Researcher: Which part of the target does the binder cover? The target is the leucine-responsive regulatory protein from Pseudomonadota, perhaps only one domain of it, and the binder is a nanobody.

Modeller: Mostly one face of a helix, where greasy side chains sit beside an acidic and a basic one. Strand edges and loops flank it, adding more greasy surface, an acidic residue and exposed backbone. A binder therefore has both oily and charged surface to match. Everything here, structures and binding alike, comes from computed predictions; no assay has measured any of it.

Researcher: These are the starting sequences, each numbered sequentially along the chain shown.
Target: MMSIDEVDRKLLARLKIDGRASVTTLSGVLGLARGTVQSRLTRLIEARVIKRFTVELNAPEAHDLVCAVMMIEVRGNTANSVQKALQRMPEITSLHRTCGVWDLVVEIETTNLVEFDGILARIRELPGVSNSETCPLLRQIG
Starting binder: EVQLVESGGGLVQAGGSLRLSCVASGIDFEKRLMAWYRQPPGNERDWVATIYLDRIEYADSVKGRFTVSRDNAKNTLYLQMNSLEPEDTATYYCWDFNKGIWGQGTLVTVSS

Modeller: The starting binder has no confidently predicted placement on the target, so its contacts can't be read. It serves as the first parent.

Researcher: Does the T50G/L53F/W95R variant enhance predicted binding to the target?

Modeller: Yes, by a large margin in the predictions, and it becomes the parent. In CDR3, R95 now packs against the target's D117 and forms a salt bridge with it, though the target's R124, also positive, is close by. In CDR2, F53 rests on L138 and G50 just grazes L113. The opposite charges at R95 and D117 probably help, but the three changes arrive together, so none can be credited alone.

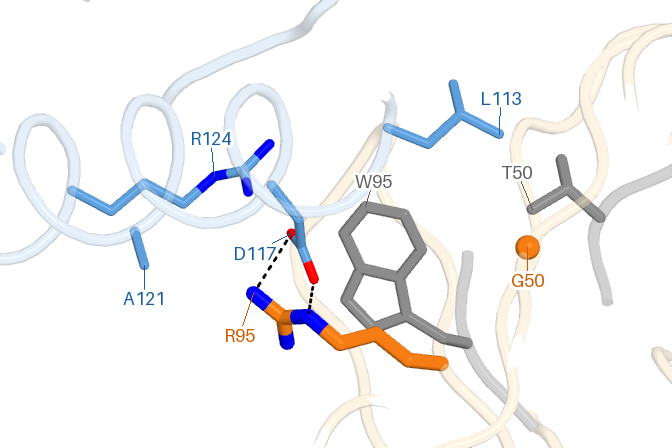
Close-up of W95R and T50G, with old side chains gray, new ones orange, and the target's L113, D117, A121 and R124 blue. Only one of the repeated predictions is pictured each time, with dashes for its possible hydrogen bonds; the text counts only contacts that most of the models share.

Researcher: Following L33I/K99Y, how does the binder compare with the parent in predicted binding?

Modeller: It is expected to bind comparably, so the parent stays. In CDR1, L33 sits on the target's F116; I33 keeps that contact and adds L113 and P136. In CDR3, K99 has a salt bridge with E133, which Y99 replaces with a hydrogen bond while still packing there. Both positions seem to swap one workable contact for another.

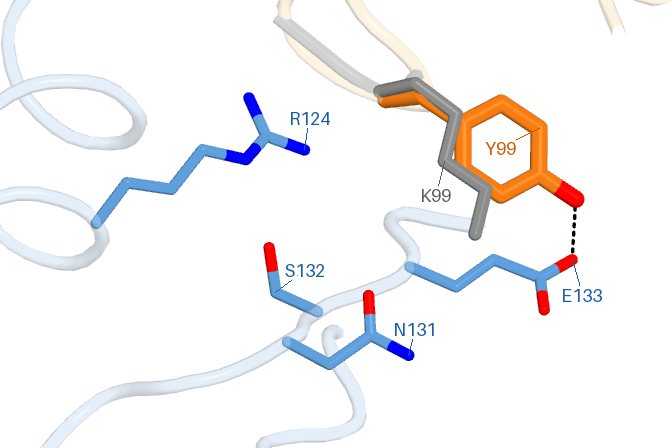
Close-up of K99Y, with the target's R124, N131, S132 and E133.

Researcher: Judge the G50T/R95W/F97M variant: does predicted binding drop?

Modeller: Yes, it drops heavily in the model, and the parent is kept. T50 packs on L113, which G50 only grazed. M97 still reaches F116 and D117, and its backbone keeps a hydrogen bond to R124. W95 makes a hydrogen bond to D117 but has no charge to pair with it. Losing that salt bridge is a plausible reason, though the changes aren't separated.

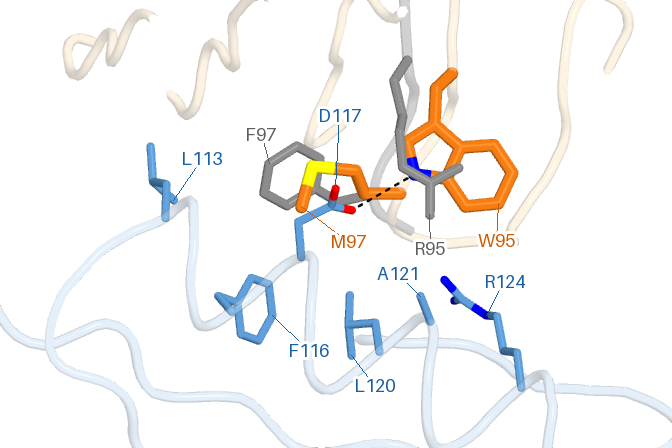
Close-up of F97M and R95W, with the target's L113, F116, D117, L120, A121 and R124.

Researcher: Can R32G/F97M/K99G be regarded as beneficial for predicted engagement of the target?

Modeller: Yes, it is predicted to be beneficial, and it becomes the parent. The direct contacts don't explain why. Position 32 has no steady contact before or after. M97 gives up F97's packing on L113 and F116, keeping D117 and the backbone hydrogen bond to R124. G99 loses the lysine's salt bridge with E133. Elsewhere, the binder's Y52 gains packing on V66 and a hydrogen bond to the backbone of C67, and N98 packs on T134. Those shifts may compensate.

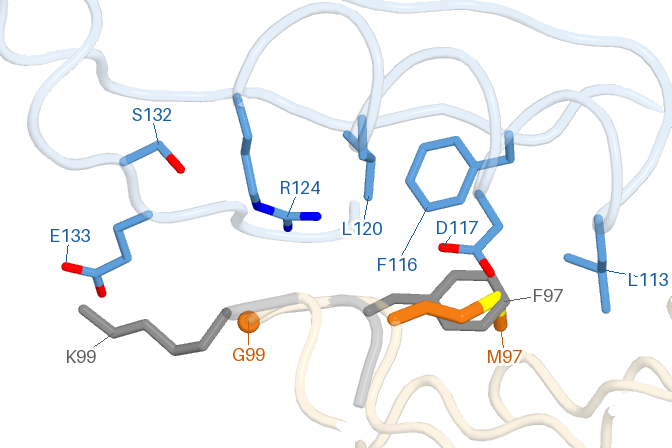
Close-up of F97M and K99G, with the target's L113, F116, D117, L120, R124, S132 and E133.

Researcher: Assuming the Y52L/R55Y/R95F variant were built, would it beat the parent at binding?

Modeller: Probably not; it is predicted to fall far short, so the parent stands. In CDR2, the side chain of R55 hydrogen-bonds to the backbone of D64, L65 and T111; Y55 loses all of that and packs on H63 and L113 instead. F95 still touches D117 but without a salt bridge. L52 keeps greasy contact with L113 and P136 and adds L138. The lost arginine interactions are the likelier problem, but the variant can't divide the blame.

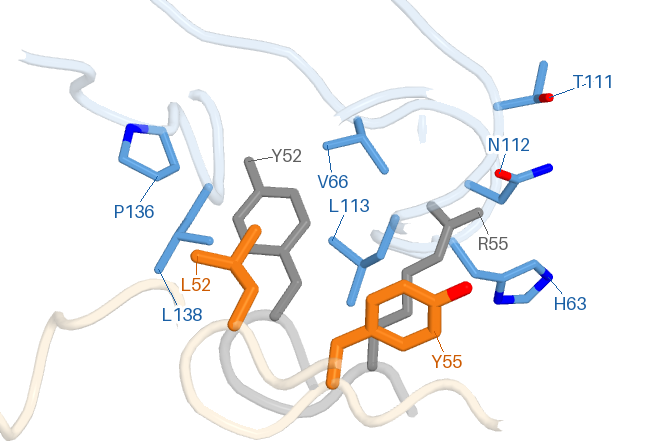
Close-up of Y52L and R55Y, with the target's H63, V66, T111, N112, L113, P136 and L138.

Researcher: Quick sanity check on L33R/Y52D: predicted gain, loss, or wash?

Modeller: A wash in the predictions, with no change of parent. R33 spreads over V66, L113, F116 and P136, and its side chain hydrogen-bonds to the backbone of C67. D52 keeps only the packing on L113, losing V66, P136 and Y52's hydrogen bonds to the backbone of C67 and L137. What one position gains, the other may give back.

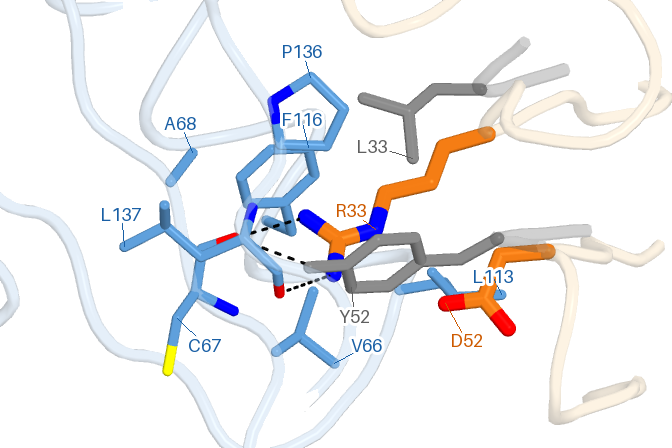
Close-up of L33R and Y52D, with the target's V66, C67, A68, L113, F116, P136 and L137.

Researcher: Does the R55F/M97F variant enhance predicted binding?

Modeller: No, it is predicted to reduce binding greatly; the parent remains. F55 packs on H63 and L113 but can't replace the arginine side chain's hydrogen bonds to the target's backbone. F97 actually touches more, reaching L113 and F116 as well as D117, and keeps its backbone bond to R124. The missing polar contacts at 55 are a reasonable suspect, though both changes are present.

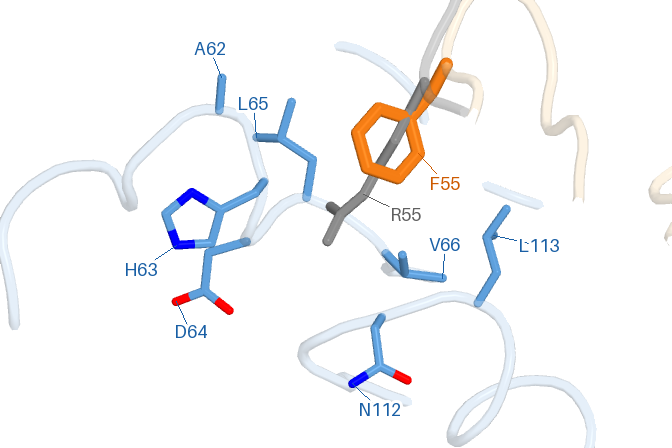
Close-up of R55F, with the target's A62, H63, D64, L65, V66, N112 and L113.

Researcher: Following F29L/Y52L, how does the binder compare with the parent in predicted binding?

Modeller: It is predicted to bind better, and it becomes the parent. Position 29 has no steady contact with either residue. L52 gives up the tyrosine's packing on V66 and its hydrogen bonds to the backbone of C67 and L137, but sits on L113, P136 and L138. Leucine plausibly suits that oily pocket. Meanwhile R55 adds packing on V66, and L33 loses P136.

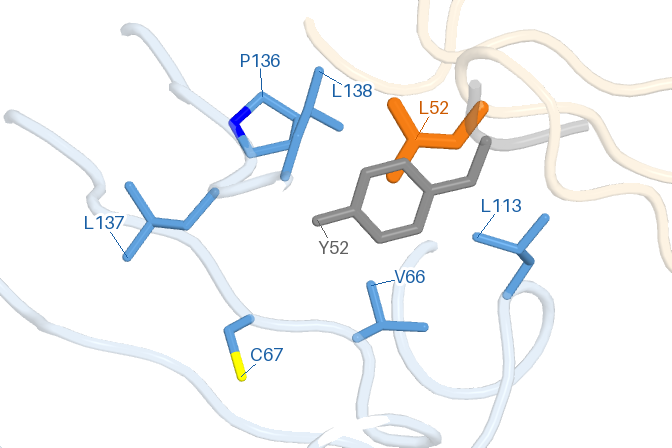
Close-up of Y52L, with the target's V66, C67, L113, P136, L137 and L138.

Researcher: Judge the R95N/N98S variant: does predicted binding drop?

Modeller: Yes, it drops in the predictions, and the parent holds its place. N95 only brushes D117, so the salt bridge is gone. S98 keeps its backbone hydrogen bond to R124 and gains one between its backbone and that of T134, but loses the asparagine side chain's bond and packing there. Binder residues Y37 and W47 move onto D117, apparently without making up for the missing charge.

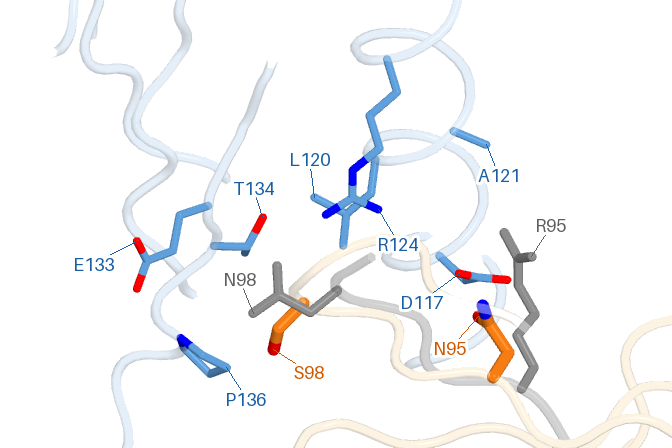
Close-up of N98S and R95N, with the target's D117, L120, A121, R124, E133, T134 and P136.

Researcher: Can L52P/F53Y/R95N be regarded as beneficial for predicted engagement?

Modeller: No, it is predicted to be strongly detrimental, and the parent is unchanged. The model no longer places the binder confidently, so there are no new contacts to interpret. What disappears is L52 on L113, P136 and L138, F53 on L138, and the R95 salt bridge with D117. Proline also restricts the backbone, which may disturb the CDR2 loop, but three changes are mixed here.

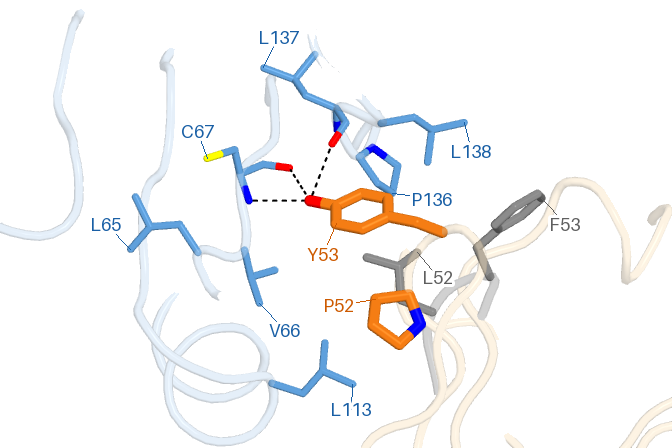
Close-up of F53Y and L52P, with the target's L65, V66, C67, L113, P136, L137 and L138.

Researcher: Assuming the L33G/R95Y variant were built, would it beat the parent at binding?

Modeller: Probably not; it is predicted to fall short, so the parent stays. G33 has no side chain to cover F116 and makes no steady contact. Y95 hydrogen-bonds to R124 instead of pairing with D117, leaving W47 to bond to that aspartate. Losing greasy cover and opposite charge together fits the decline, without showing which matters more.

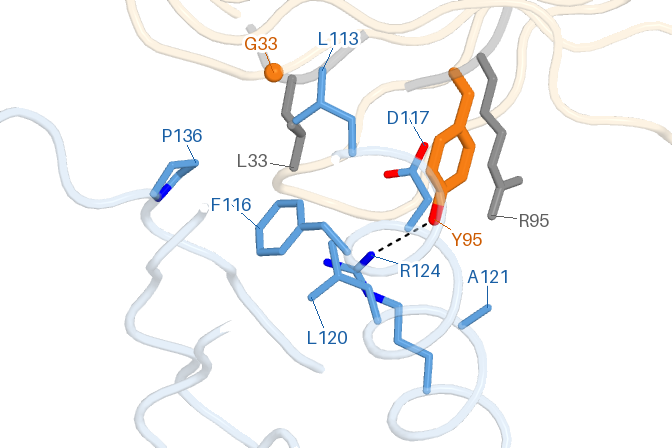
Close-up of R95Y and L33G, with the target's L113, F116, D117, L120, A121, R124 and P136.

Researcher: Quick sanity check on L33H/E57M: predicted gain, loss, or wash?

Modeller: A predicted loss; the parent carries on. H33 reaches more of the target than L33 does, covering F116, T134 and P136. At the end of CDR2, E57 packs on N112 and L113 and its side chain hydrogen-bonds to the backbone of L113; M57 keeps only the L113 packing. That lost polar contact may outweigh the gain at 33, but this is an inference from a paired change.

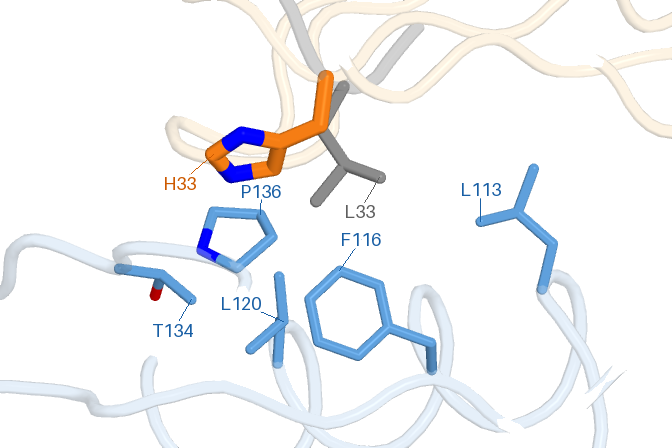
Close-up of L33H, with the target's L113, F116, L120, T134 and P136.

Researcher: Does the E57Q/R95W/M97F variant enhance predicted binding?

Modeller: No, it is predicted to reduce binding severely, and the parent is retained. Q57 keeps every listed contact of E57, so the contacts there offer no explanation. W95 barely meets D117 and has no salt bridge, while F97 shifts from D117 to L120, keeping its backbone bond to R124. The weakened hold on D117 is the more plausible cause.

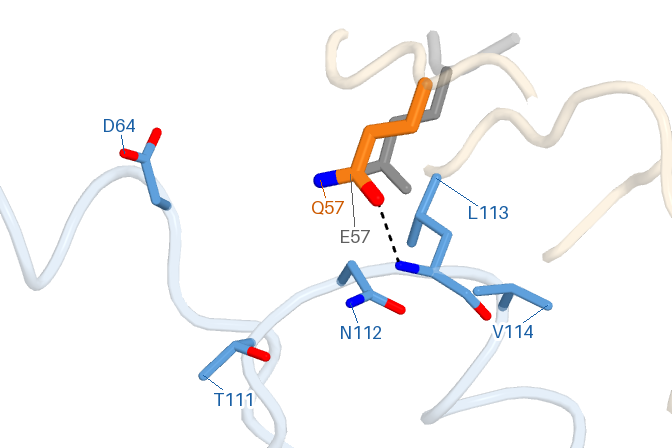
Close-up of E57Q, with the target's D64, T111, N112, L113 and V114.

Researcher: Following R55N/E57G/G100A, how does the binder compare with the parent in predicted binding?

Modeller: It is predicted to bind far worse, so the parent stays put. N55 is shorter than arginine and loses the hydrogen bonds to the backbone of D64, L65 and T111, packing only on L113. G57 has no side chain to bond with L113. Position 100 only skims R124 either way. The stripped polar contacts in CDR2 probably contribute, in proportions this variant can't show.

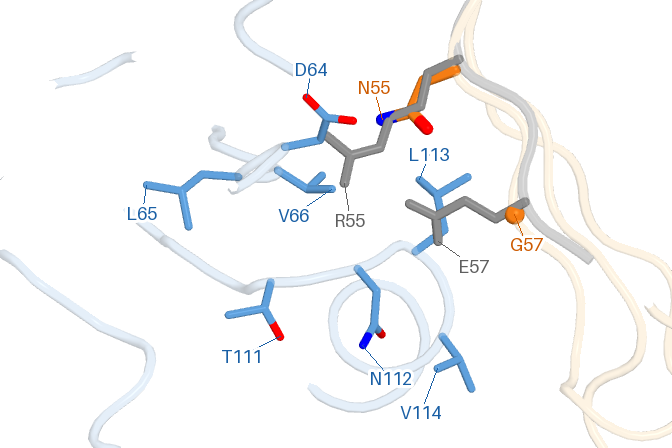
Close-up of R55N and E57G, with the target's D64, L65, V66, T111, N112, L113 and V114.

Researcher: Judge the L52I/N98H variant: does predicted binding drop?

Modeller: No, it holds steady in the predictions, and the parent is kept. I52 stays greasy, covering L113 and P136 and trading L138 for F116. H98 keeps its backbone bond to R124 and its side-chain bond to the backbone of T134, and also packs on E133. Similar chemistry in both places probably explains the small effect.

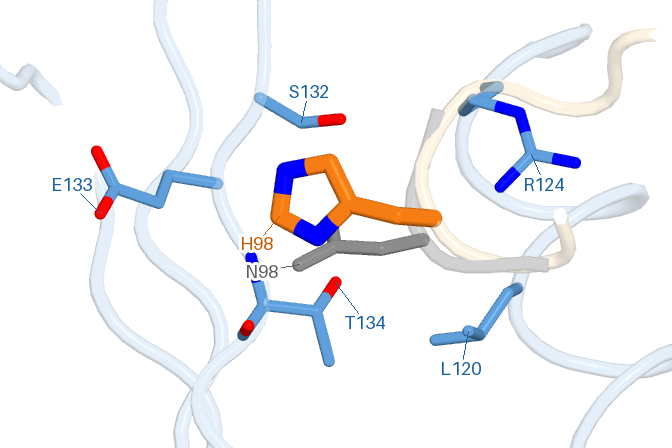
Close-up of N98H, with the target's L120, R124, S132, E133 and T134.

Researcher: Can L33F/F53G be regarded as beneficial for predicted engagement?

Modeller: Yes, it is predicted to be beneficial, and it becomes the parent. F33 covers F116, T134 and P136, where L33 touched only F116. G53 abandons the packing on L138. L52 moves from L138 to F116, and N98 gains a hydrogen bond to E133 but loses its packing on T134. The larger aromatic at 33 plausibly helps, though the glycine comes with it.

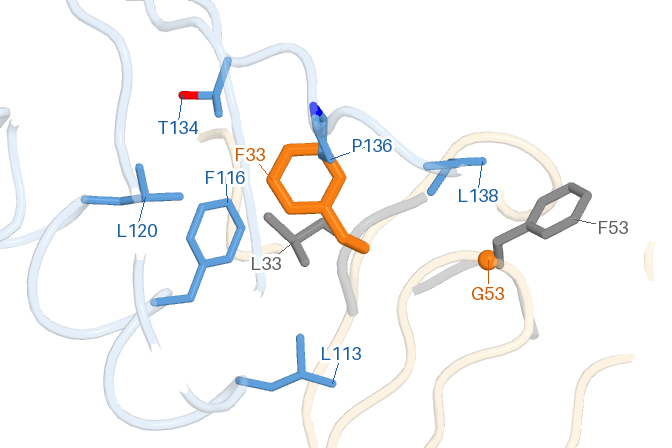
Close-up of L33F and F53G, with the target's L113, F116, L120, T134, P136 and L138.

Researcher: Assuming the E57T/N98D variant were built, would it beat the parent at binding?

Modeller: Probably not; it is predicted to fall far short, and the parent remains. No confident placement survives, so the new contacts are unknown. In the parent, N98 hydrogen-bonds to E133; an aspartate there would put negative charge near negative charge, a likely penalty. T57 also replaces the side chain that bonds to the backbone of L113, so the cause stays shared.

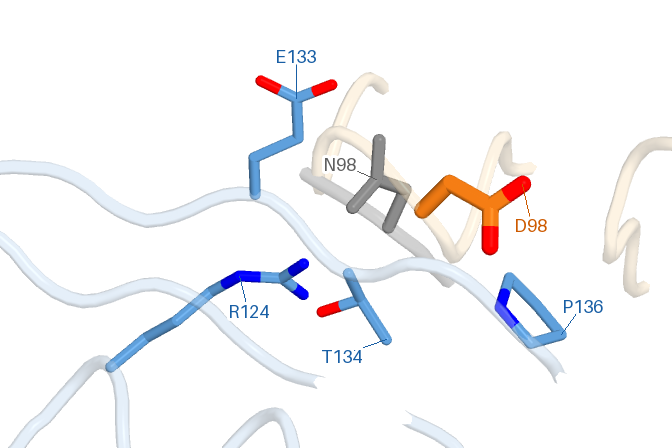
Close-up of N98D, with the target's R124, E133, T134 and P136.

Researcher: Quick sanity check on F33V/G53E/G100A: predicted gain, loss, or wash?

Modeller: A predicted loss, so the parent is unchanged. V33 still packs on F116 and P136 but, being smaller, no longer reaches T134. E53 packs on L138 and A100 on R124, yet N98 loses its bond to E133 and R55 its packing on L113. The reduced cover at 33 may matter, but the changes aren't isolated.

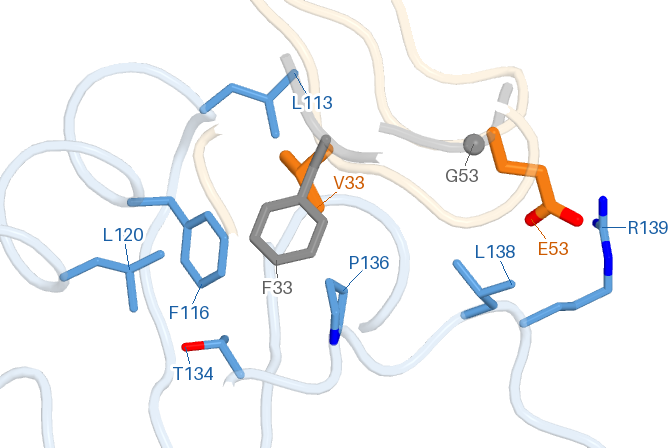
Close-up of F33V and G53E, with the target's L113, F116, L120, T134, P136, L138 and R139.

Researcher: So which design finishes as the overall best?

Modeller: The L33F/F53G variant, with everything carried forward before it. It is predicted to be far better than the starting binder, and its modelled placement is confident.
Final binder: EVQLVESGGGLVQAGGSLRLSCVASGIDLEKGFMAWYRQPPGNERDWVAGILGDRIEYADSVKGRFTVSRDNAKNTLYLQMNSLEPEDTATYYCRDMNGGIWGQGTLVTVSS

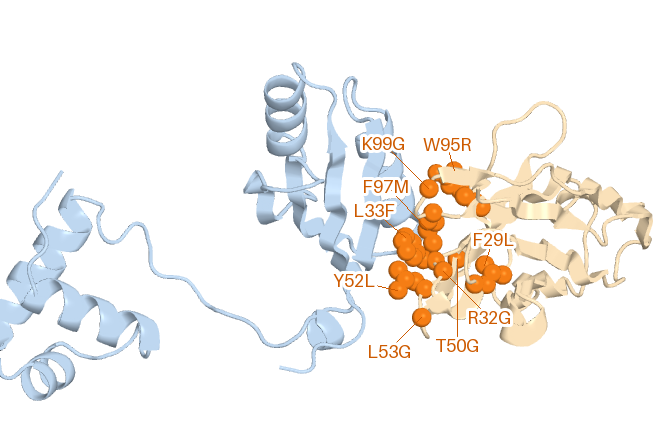
The whole final complex, with the target pale blue, the binder pale orange, and side chains that differ from the start as orange spheres.

Researcher: What does this target want from a binder?

Modeller: The predictions favor a positive charge at 95, facing D117. Every replacement tried for R95 appears in a weaker variant, always alongside other changes. They also favor arginine at 55, long and polar enough to bond with the backbone of D64, L65 and T111; tyrosine, phenylalanine and asparagine all coincide with large predicted losses.

Researcher: And the greasy positions?

Modeller: At 33, phenylalanine looks best over F116, T134 and P136. Leucine, isoleucine and even arginine are workable, while glycine, histidine and valine sit in weaker variants. At 52, leucine or isoleucine suits L113 and P136; proline is a risk. Methionine at 97 looks safer than phenylalanine, though the contacts don't say why.

Researcher: What about the polar edge?

Modeller: Keep E57, which bonds to the backbone of L113, though glutamine's similar contacts leave its exact value open. Keep N98 near E133 and T134; histidine is tolerated, but avoid aspartate. Glycine at 53 and 99 is compatible with the best design, so extra contacts there aren't essential. More contact alone doesn't guarantee a better prediction: charge and shape have to fit too.